Antibody variants against a bacterial ABM domain protein

The target is a bacterial protein containing an ABM (antibiotic biosynthesis monooxygenase) domain.

Target sequence: MANITVLVSYRSLPDQIDLAKRDLTSLIATVQAIEADCGGITLLQDANDPTRFTLFENWPSQAVFLGPHMQQPHIQAFIQKAGAFLAGPPDISFWHPASRP

The binder is an antibody Fv, with its heavy chain (HC) and light chain (LC) each numbered sequentially.

Starting design: VH: QVQLVQSGAEVKKPGASVKVSCKASGYTFLWQGVNWVRQAPGQGLEWMGEILFLNGSTYYDEKFQGRVTMTRDTSISTAYMELSRLRSDDTAVYYCARLGQDDGHIAFYWGQGTTVTVSS VL: DIQMTQSPSFLSASVGDRVTITCRASQSVSSYLAWYQQKPEKAPKRLIYKASTLDSGVPSRFSGSGSGTEFTLTISSLQPEDFATYYCQQELSNPRTFGQGTKLEIK

This is the structural model for those sequences.
């Protein structure tokens, strides 16, 4: 079973950093509570630009992330609200470990 | 209501290229992949690849690597699939498919299909 | 690539029958399997995703079960409009391969 790391990066609106942080944190809690196949999500804030956020996520595959995960009602609800605190659509990229332990 | 409308039928000679378009109307999700699937006459469905509509990232089945290019134009809600160096066994109906939302319900929508005939 | 094999390839049944179509994966796909219905000269329509979740608007006579490598689609009471070809598709990993199809004919 190969897992995939997904990096999802957002930029908040300049005056909505606190709201973006709260709403992203709430989304993460919901995903981890409801979606059993989520391998974990860490919210990161850029050390030099507080408007930048990156979610470090683990999922079973790219296909699962783009299909069944994106069909979830809580994801759709978040997308509909996101314009109030996020400056635009996220950057999404998919990764495998490149180094050996 | 979500609709995926594809470009019209094409007749091509071996060695040529074809570019099929897939225009979405209604509510579709920008994050979702647009899938391309083909079906040769009398045959089953064959997944070709996916383009993530928002950022243009692609994944192609190895069988088509080097011959297929998927692109999109977000300003007109349109995805494209181009297949080059056509052979007679590329004769098929080509479909696009993606998630959309209609009246509060999420469903997986398909275009009407585009027939591509490759013959000398 | 994960190979998907359906059985039977052809099935003939009467209105009202219970019909079962089987799909086997060459390696585990967990529960990430979808079922599609395709009528002649039409685009496919997804019936089920994640093995057992019915898509919106799909009649409750359709159901799916299974996990790992073995999956079934069941039509509990066959209707005349169910004449079609049925495909499974694994959704765990790219390429998201389809089964070869099962053609269901109504007697």
């Amino acid at each position: 079973m190969a897992n995939i790391t997904v990096l999802v990066s957002y930029r908040s609106l300049p005056d909505q950093i606190d709201l973006a942080k709260r709403d992203l944190t709430s989304l993460i809690a919901t995903v981890q509570a409801i979606e059993a196949d989520c391998g974990g999500i860490t919210l990161l804030q850029d050390a030099n630009d507080p408007t930048r956020f990156t979610l470090f996520e683990n999922w079973p595959s790219q296909a699962v992330f783009l299909g069944p995960h994106m069909q979830q009602p809580h994801i759709q609800a978040f997308i509909q609200k996101a314009g109030a605190f996020l400056a635009g659509p996220p950057d999404i990229s998919f990764w495998h470990p490149a180094s050996r332990p | 209501q979500v609709q995926l409308v594809q470009s019209g039928a094409e007749v091509k000679k071996p060695g040529a290229s074809v570019k099929v378009s897939c225009k979405a109307s209604g509510y579709t999700f920008l994050w979702q992949g647009v899938n391309w699937v083909r079906q040769a006459p009398g045959q089953g469905l064959e997944w070709m690849g996916e383009i993530l509509f928002l950022n243009g990232s692609t994944y192609y089945d190895e069988k088509f690597q080097g011959r297929v290019t998927m692109t999109r134009d977000t300003s007109i809600s349109t995805a494209y699939m181009e297949l080059s160096r056509l052979r007679s066994d590329d004769t098929a109906v080509y479909y696009c498919a993606r998630l959309g939302q209609d009246d509060g319900h999420i469903a997986f929508y398909w275009g009407q299909g585009t027939t591509v005939t490759v013959s000398s | 690539d994960i190979q998907m094999t359906q059985s039977p390839s052809f099935l003939s049944a009467s209105v009202g029958d219970r019909v079962t179509i089987t799909c086997r994966a060459s390696q585990s796909v967990s529960s990430y399997l979808a079922w599609y219905q395709q009528k002649p000269e039409k685009a496919p329509k997804r019936l089920i995703y994640k093995a057992s979740t019915l898509d919106s608007g799909v009649p409750s006579r359709f159901s799916g079960s299974g996990s790992g490598t073995e999956f079934t689609l069941t039509i509990s009471s066959l209707q005349p409009e169910d004449f079609a070809t049925y495909y499974c598709q694994q959704e765990l990993s790219n390429p998201r391969t389809f089964g070869q199809g099962t053609k269901l004919e109504i007697k």

The site is largely helical, including target Val64, Met70, Gln71 and Ile79, with Asp37 and Pro90 in loops and Ile92 on a strand. All structures and outcomes here are computed predictions about the interface, not measurements. Each variant is built on and compared with the template, the best design so far.

1. Problem: HC Glu50 grazes target Leu66. What does Glu50 to Tyr do? Solution: Predicted affinity falls, and the template stays. The variant has no reliable pose, so crowding by the larger ring is only a guess.

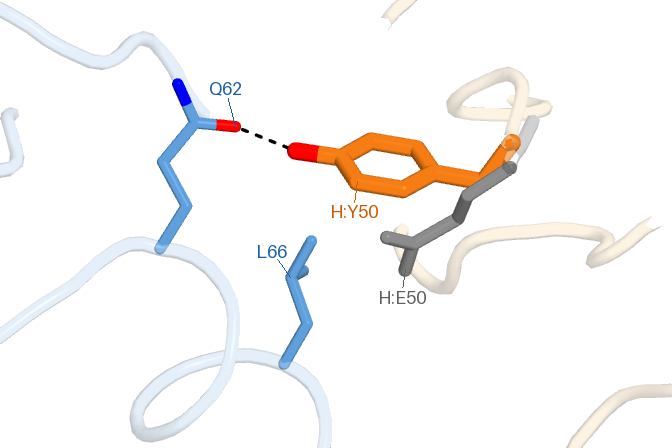
HC Glu50 to Tyr near target Gln62 and Leu66, with the old side chain gray, the new orange and the target blue. In every panel, a dashed line is a polar contact in that particular model; the text follows the consensus of the predictions, so the two can differ.

2. Problem: LC Glu91 lightly contacts target Ala63 and Val64. How does Glu91 to Val fare? Solution: It scores far below the template and is dropped. Its placement is uncertain, leaving no contacts to explain the loss.

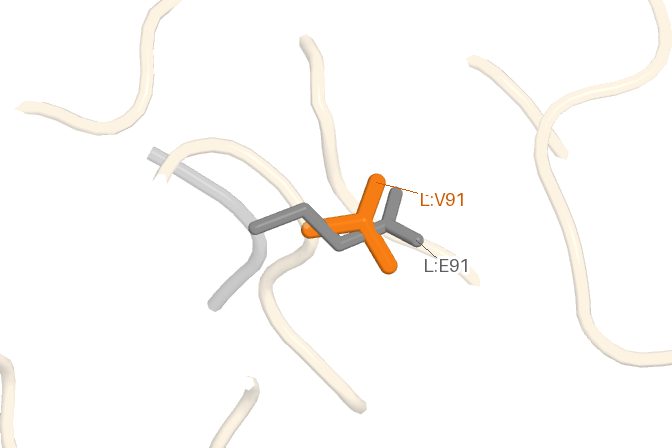
LC Glu91 to Val, with no target residue close enough to draw.

3. Problem: HC Leu54 just reaches target Pro90. What follows from Leu54 to Ser? Solution: Predicted affinity rises, and this becomes the template. Serine brushes target Pro89 and Pro90. HC Trp31 trades target Met70 and Ile92 for Phe78 and Ala82, while HC Tyr59 gains target Gln62. The smaller residue may let neighboring loops settle more snugly.

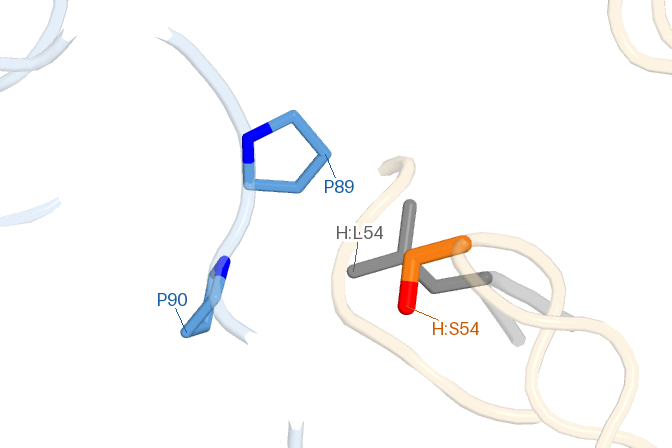
HC Leu54 to Ser beside target Pro89 and Pro90.

4. Problem: HC Glu50 now rests against target Leu66. What about Glu50 to Met? Solution: The replacement is predicted to weaken binding greatly, so glutamate stays. Methionine still meets Leu66, but HC Trp31 leaves target Tyr10, Phe78 and Ala82 for Met70 and Ile92, and HC Phe29 gains target Ile79. Since tyrosine also lost, glutamate's charge or shape may help organize this region.

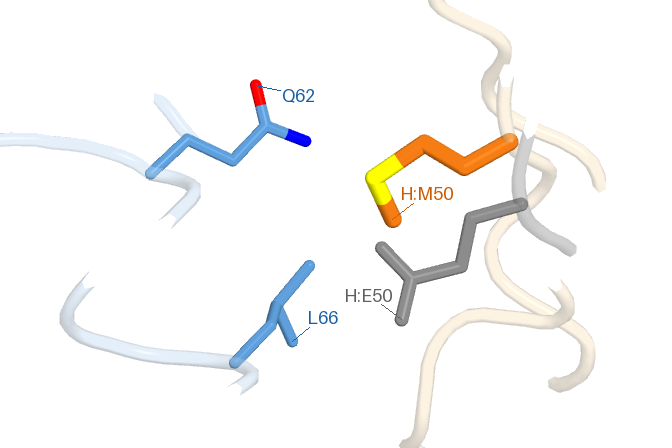
HC Glu50 to Met beside target Gln62 and Leu66.

5. Problem: LC Glu91 now skims target Ala63, Val64 and Pro68. How does Glu91 to Leu compare? Solution: It is far inferior by the score and is set aside. Leucine grazes only Ala63, and the binder shifts, pulling HC Tyr59 off target Gln62 and Phe94. Together with valine, this suggests that the position tolerates hydrophobic side chains poorly.

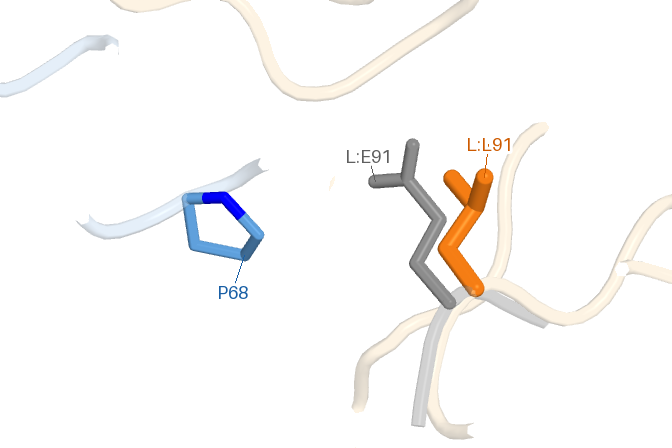
LC Glu91 to Leu near target Pro68.

6. Problem: LC Tyr32 hydrogen-bonds to target Asp37 and lies against it, Val64 and Pro68. What does Tyr32 to Trp bring? Solution: Predicted affinity falls sharply, so tyrosine remains. No dependable pose emerges, but tryptophan lacks the hydroxyl and may be too bulky here.

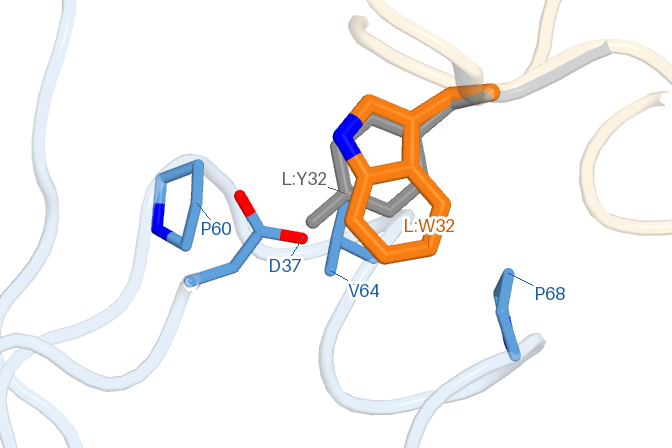
LC Tyr32 to Trp among target Asp37, Pro60, Val64 and Pro68.

7. Problem: HC Gln32 leans on target Met70. What happens with Gln32 to Leu? Solution: It scores about level with the template, which stays. Leucine keeps the Met70 contact, suggesting the amide is dispensable. HC Trp31 loses target Tyr10, Phe78 and Ala82, so that loss need not be costly.

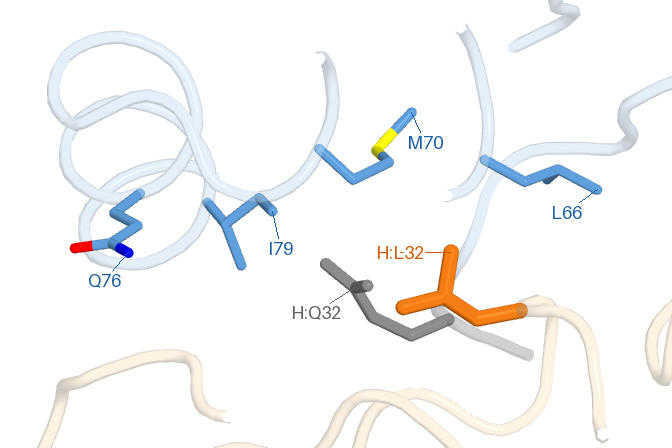
HC Gln32 to Leu near target Leu66, Met70, Gln76 and Ile79.

8. Problem: LC Glu91 brushes target Ala63, Val64 and Pro68, and LC Arg96 presses on Ala63. What of Glu91 to Val with Arg96 to Lys? Solution: This variant is expected to be a much weaker binder and is discarded. Its pose is unresolved. Valine alone was costly earlier and may be responsible, while lysine's share is unknown.

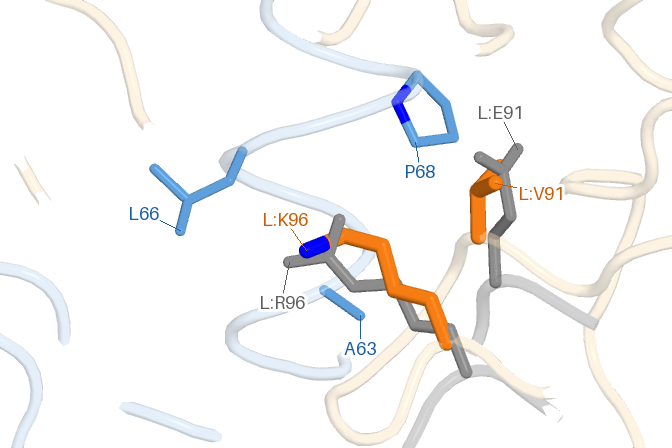
LC Glu91 to Val and Arg96 to Lys, overlaid on the template's pose near target Ala63, Leu66 and Pro68.

9. Problem: HC Asn55 hydrogen-bonds to target Asp91, while LC Tyr32 bonds to target Asp37 and contacts Val64 and Pro68. How do Asn55 to His and Tyr32 to Lys fare together? Solution: The pair scores far below the template, and neither is kept. No trustworthy pose is available. Either hydrogen bond may be disrupted, but the two effects cannot be separated.

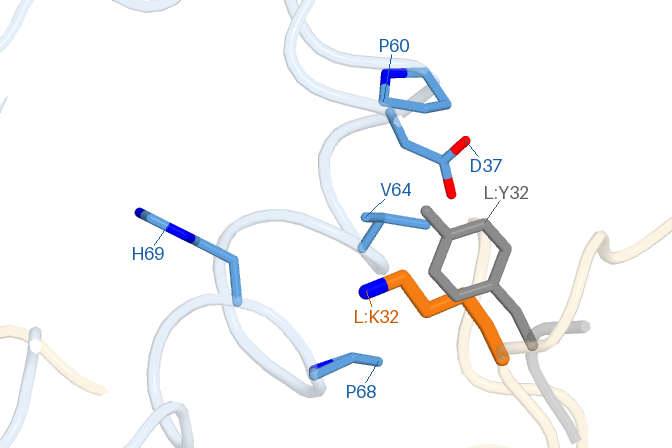
LC Tyr32 to Lys, overlaid on the template's pose near target Asp37, Pro60, Val64, Pro68 and His69.

10. Problem: HC Gln101 lies against target Gln80 and hydrogen-bonds to it. What does Gln101 to Glu do? Solution: Predicted affinity holds about steady, and the template is unchanged. Both interactions persist, probably because glutamate has similar reach and can also accept a hydrogen bond.

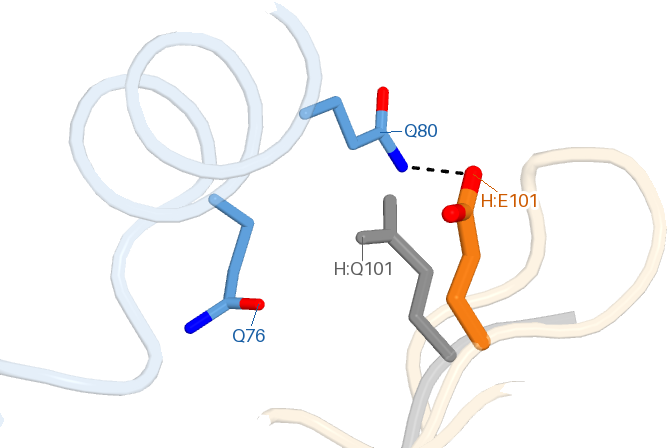
HC Gln101 to Glu beside target Gln76 and Gln80.

11. Problem: HC Leu52 sits against target Leu66. How does Leu52 to Gln compare? Solution: It is inferior by the score, so leucine stays. Glutamine only skims target Gln62, Leu66 and Phe94, and HC Trp31 loses several partners while regaining target Met70. A polar amide probably suits this greasy patch less well.

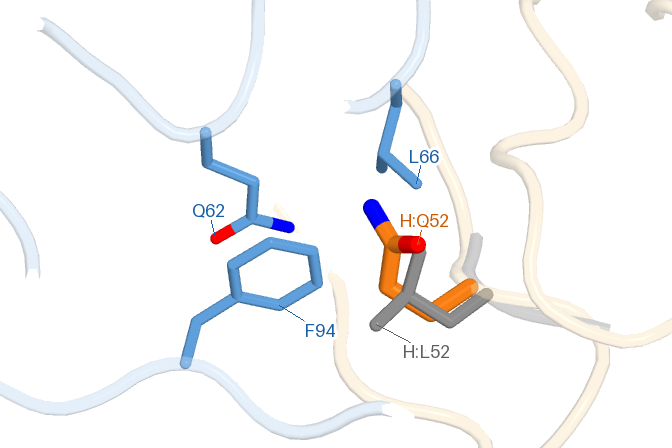
HC Leu52 to Gln near target Gln62, Leu66 and Phe94, with the template overlaid on the variant's pose.

12. Problem: LC Ser30 has glancing contact with target Asp37. What follows from Ser30 to Lys? Solution: The replacement is predicted to strengthen binding and joins the template. Lysine only brushes target Asp37 and Pro60, but its positive charge could attract the aspartate without tight packing.

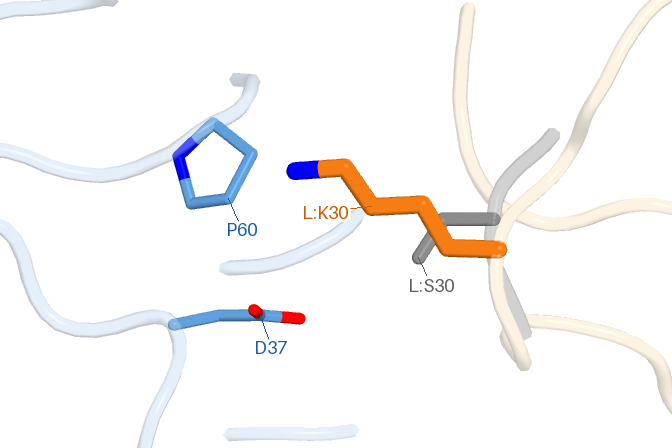
LC Ser30 to Lys beside target Asp37 and Pro60.

13. Problem: HC Ile106 rests on target Gln76. What about Ile106 to Phe? Solution: The score is essentially unchanged, and isoleucine stays. The ring meets the same Gln76, so its extra bulk apparently adds little.

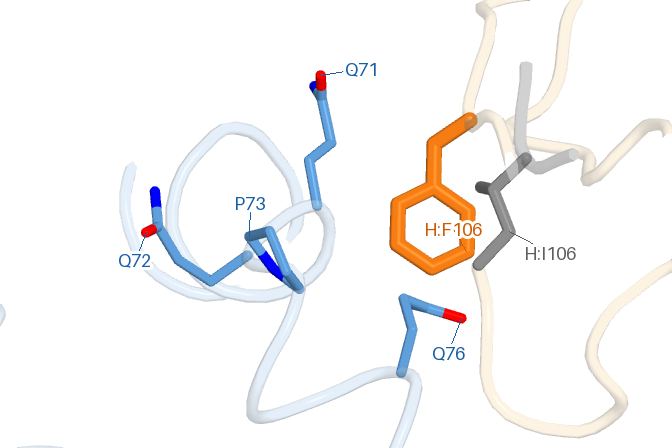
HC Ile106 to Phe near target Gln71, Gln72, Pro73 and Gln76.

14. Problem: LC Lys30 grazes target Asp37 and Pro60. What does Lys30 to Gln bring? Solution: Predicted affinity falls steeply, so lysine is retained. Glutamine makes the same light contacts, while HC Trp31 loses target Tyr10, Phe78 and Ala82. With neutral serine and glutamine both trailing lysine, charge is the likely difference.

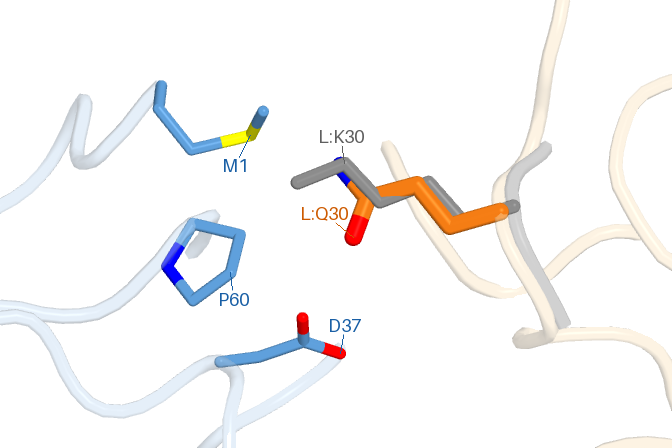
LC Lys30 to Gln near target Met1, Asp37 and Pro60.

15. Problem: HC Leu52 contacts target Leu66. How does Leu52 to Ile fare? Solution: It scores below the template and is dropped. Isoleucine just reaches target Gln62 and Leu66. HC Trp31 trades target Tyr10, Phe78 and Ile79 for Ile92, and new HC backbone hydrogen bonds to target Gln76 and Gln80 do not compensate. Leucine's shape seems to matter alongside its hydrophobicity.

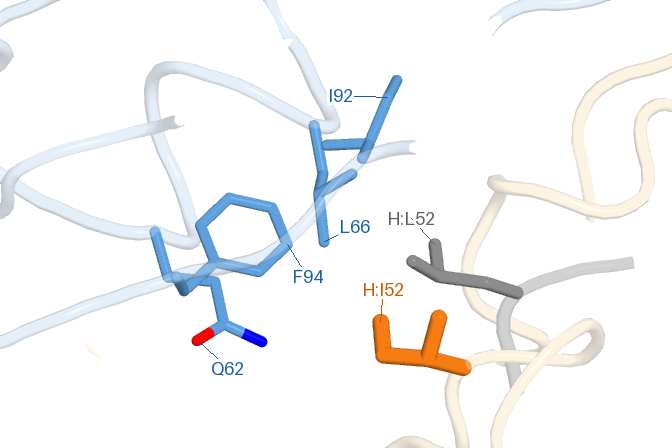
HC Leu52 to Ile near target Gln62, Leu66, Ile92 and Phe94.

16. Problem: HC Trp31 nestles among target Tyr10, Met70, Phe78, Ile79, Ala82, Pro89 and Pro90, and HC Ile106 meets target Gln76. What of Trp31 to Tyr with Ile106 to Phe? Solution: The variant is expected to be a weaker binder, so the template stands. Tyrosine keeps only the prolines, and phenylalanine keeps Gln76. HC Leu52 and Tyr59 lose target Leu66 and Phe94, respectively. Since Phe106 alone was neutral earlier, the smaller ring at 31 is the likelier cause.

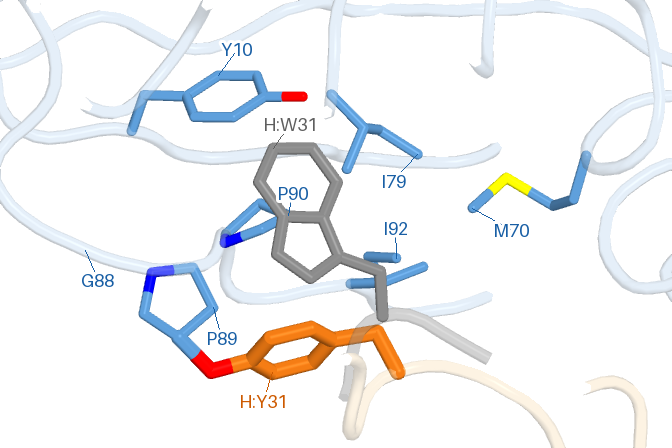
HC Trp31 to Tyr among target residues including Tyr10, Met70, Ile79, Pro89 and Pro90.

17. Problem: HC Gln32 lies against target Met70. What happens with Gln32 to Tyr? Solution: It is superior by the score and becomes the template. Tyrosine spans target Met70 and Ile79, and HC Ser54 gains a hydrogen bond to the backbone of target Pro90. The ring plausibly covers hydrophobic surface that glutamine and leucine miss.

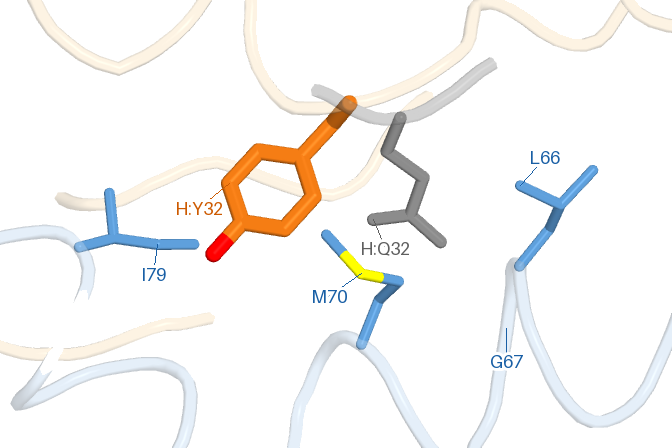
HC Gln32 to Tyr near target Leu66, Gly67, Met70 and Ile79.

18. Problem: HC Phe29 and Phe53 make no consistent target contact. How do Phe29 to Ser and Phe53 to Leu fare together? Solution: Predicted affinity rises, and both are kept. Serine grazes target Ile79, while leucine still has no stable partner. These contacts do not explain the gain, and neither replacement can be credited alone.

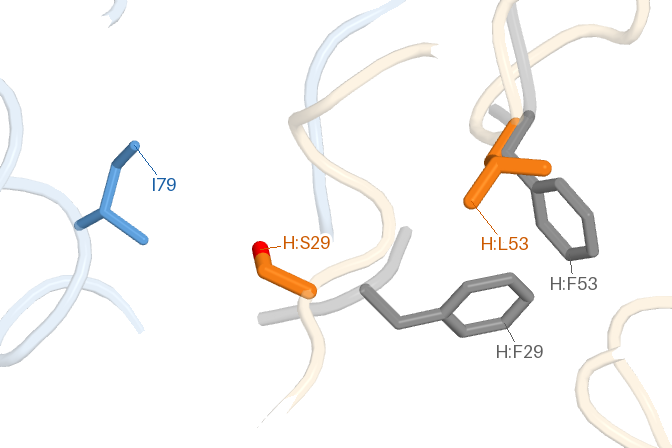
HC Phe29 to Ser and Phe53 to Leu, with target Ile79.

Variant 18 is the best overall and scores far above the start, with a confidently predicted interface. It carries HC Phe29 to Ser, Gln32 to Tyr, Phe53 to Leu and Leu54 to Ser, plus LC Ser30 to Lys.

Final design: VH: QVQLVQSGAEVKKPGASVKVSCKASGYTSLWYGVNWVRQAPGQGLEWMGEILLSNGSTYYDEKFQGRVTMTRDTSISTAYMELSRLRSDDTAVYYCARLGQDDGHIAFYWGQGTTVTVSS VL: DIQMTQSPSFLSASVGDRVTITCRASQSVKSYLAWYQQKPEKAPKRLIYKASTLDSGVPSRFSGSGSGTEFTLTISSLQPEDFATYYCQQELSNPRTFGQGTKLEIK

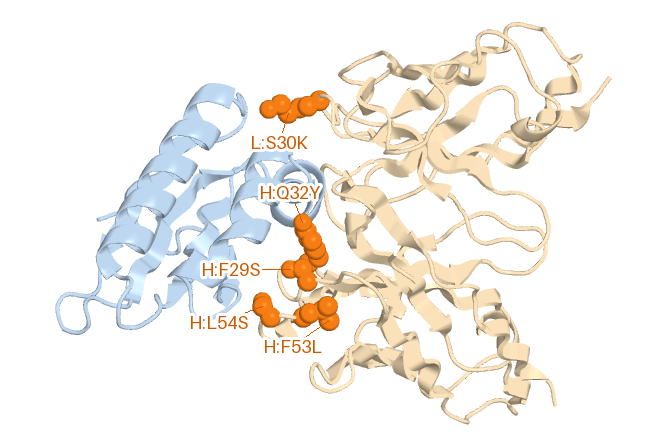
The final complex, with the target pale blue, the binder pale orange and side chains that differ from the start as orange spheres.

The predictions favor large aromatics on the target's hydrophobic surface: HC Trp31 among target Tyr10, Phe78, Ile79 and Pro90, and HC Tyr32 across target Met70 and Ile79. Beside target Leu66, they prefer HC Glu50 and Leu52. A small serine suits HC 54, and HC Ser29 and Leu53 are favored as a pair. Near target Asp37, they favor the hydrogen bond from LC Tyr32 and the positive charge of LC Lys30, which forms a salt bridge in the final model.

HC 101 tolerates glutamate and HC 106 phenylalanine, without predicted gain. The predictions argue against tyrosine or methionine at HC 50, glutamine or isoleucine at HC 52, hydrophobic replacements for LC Glu91, tryptophan at LC 32, removing the charge at LC 30, and probably a smaller ring at HC 31.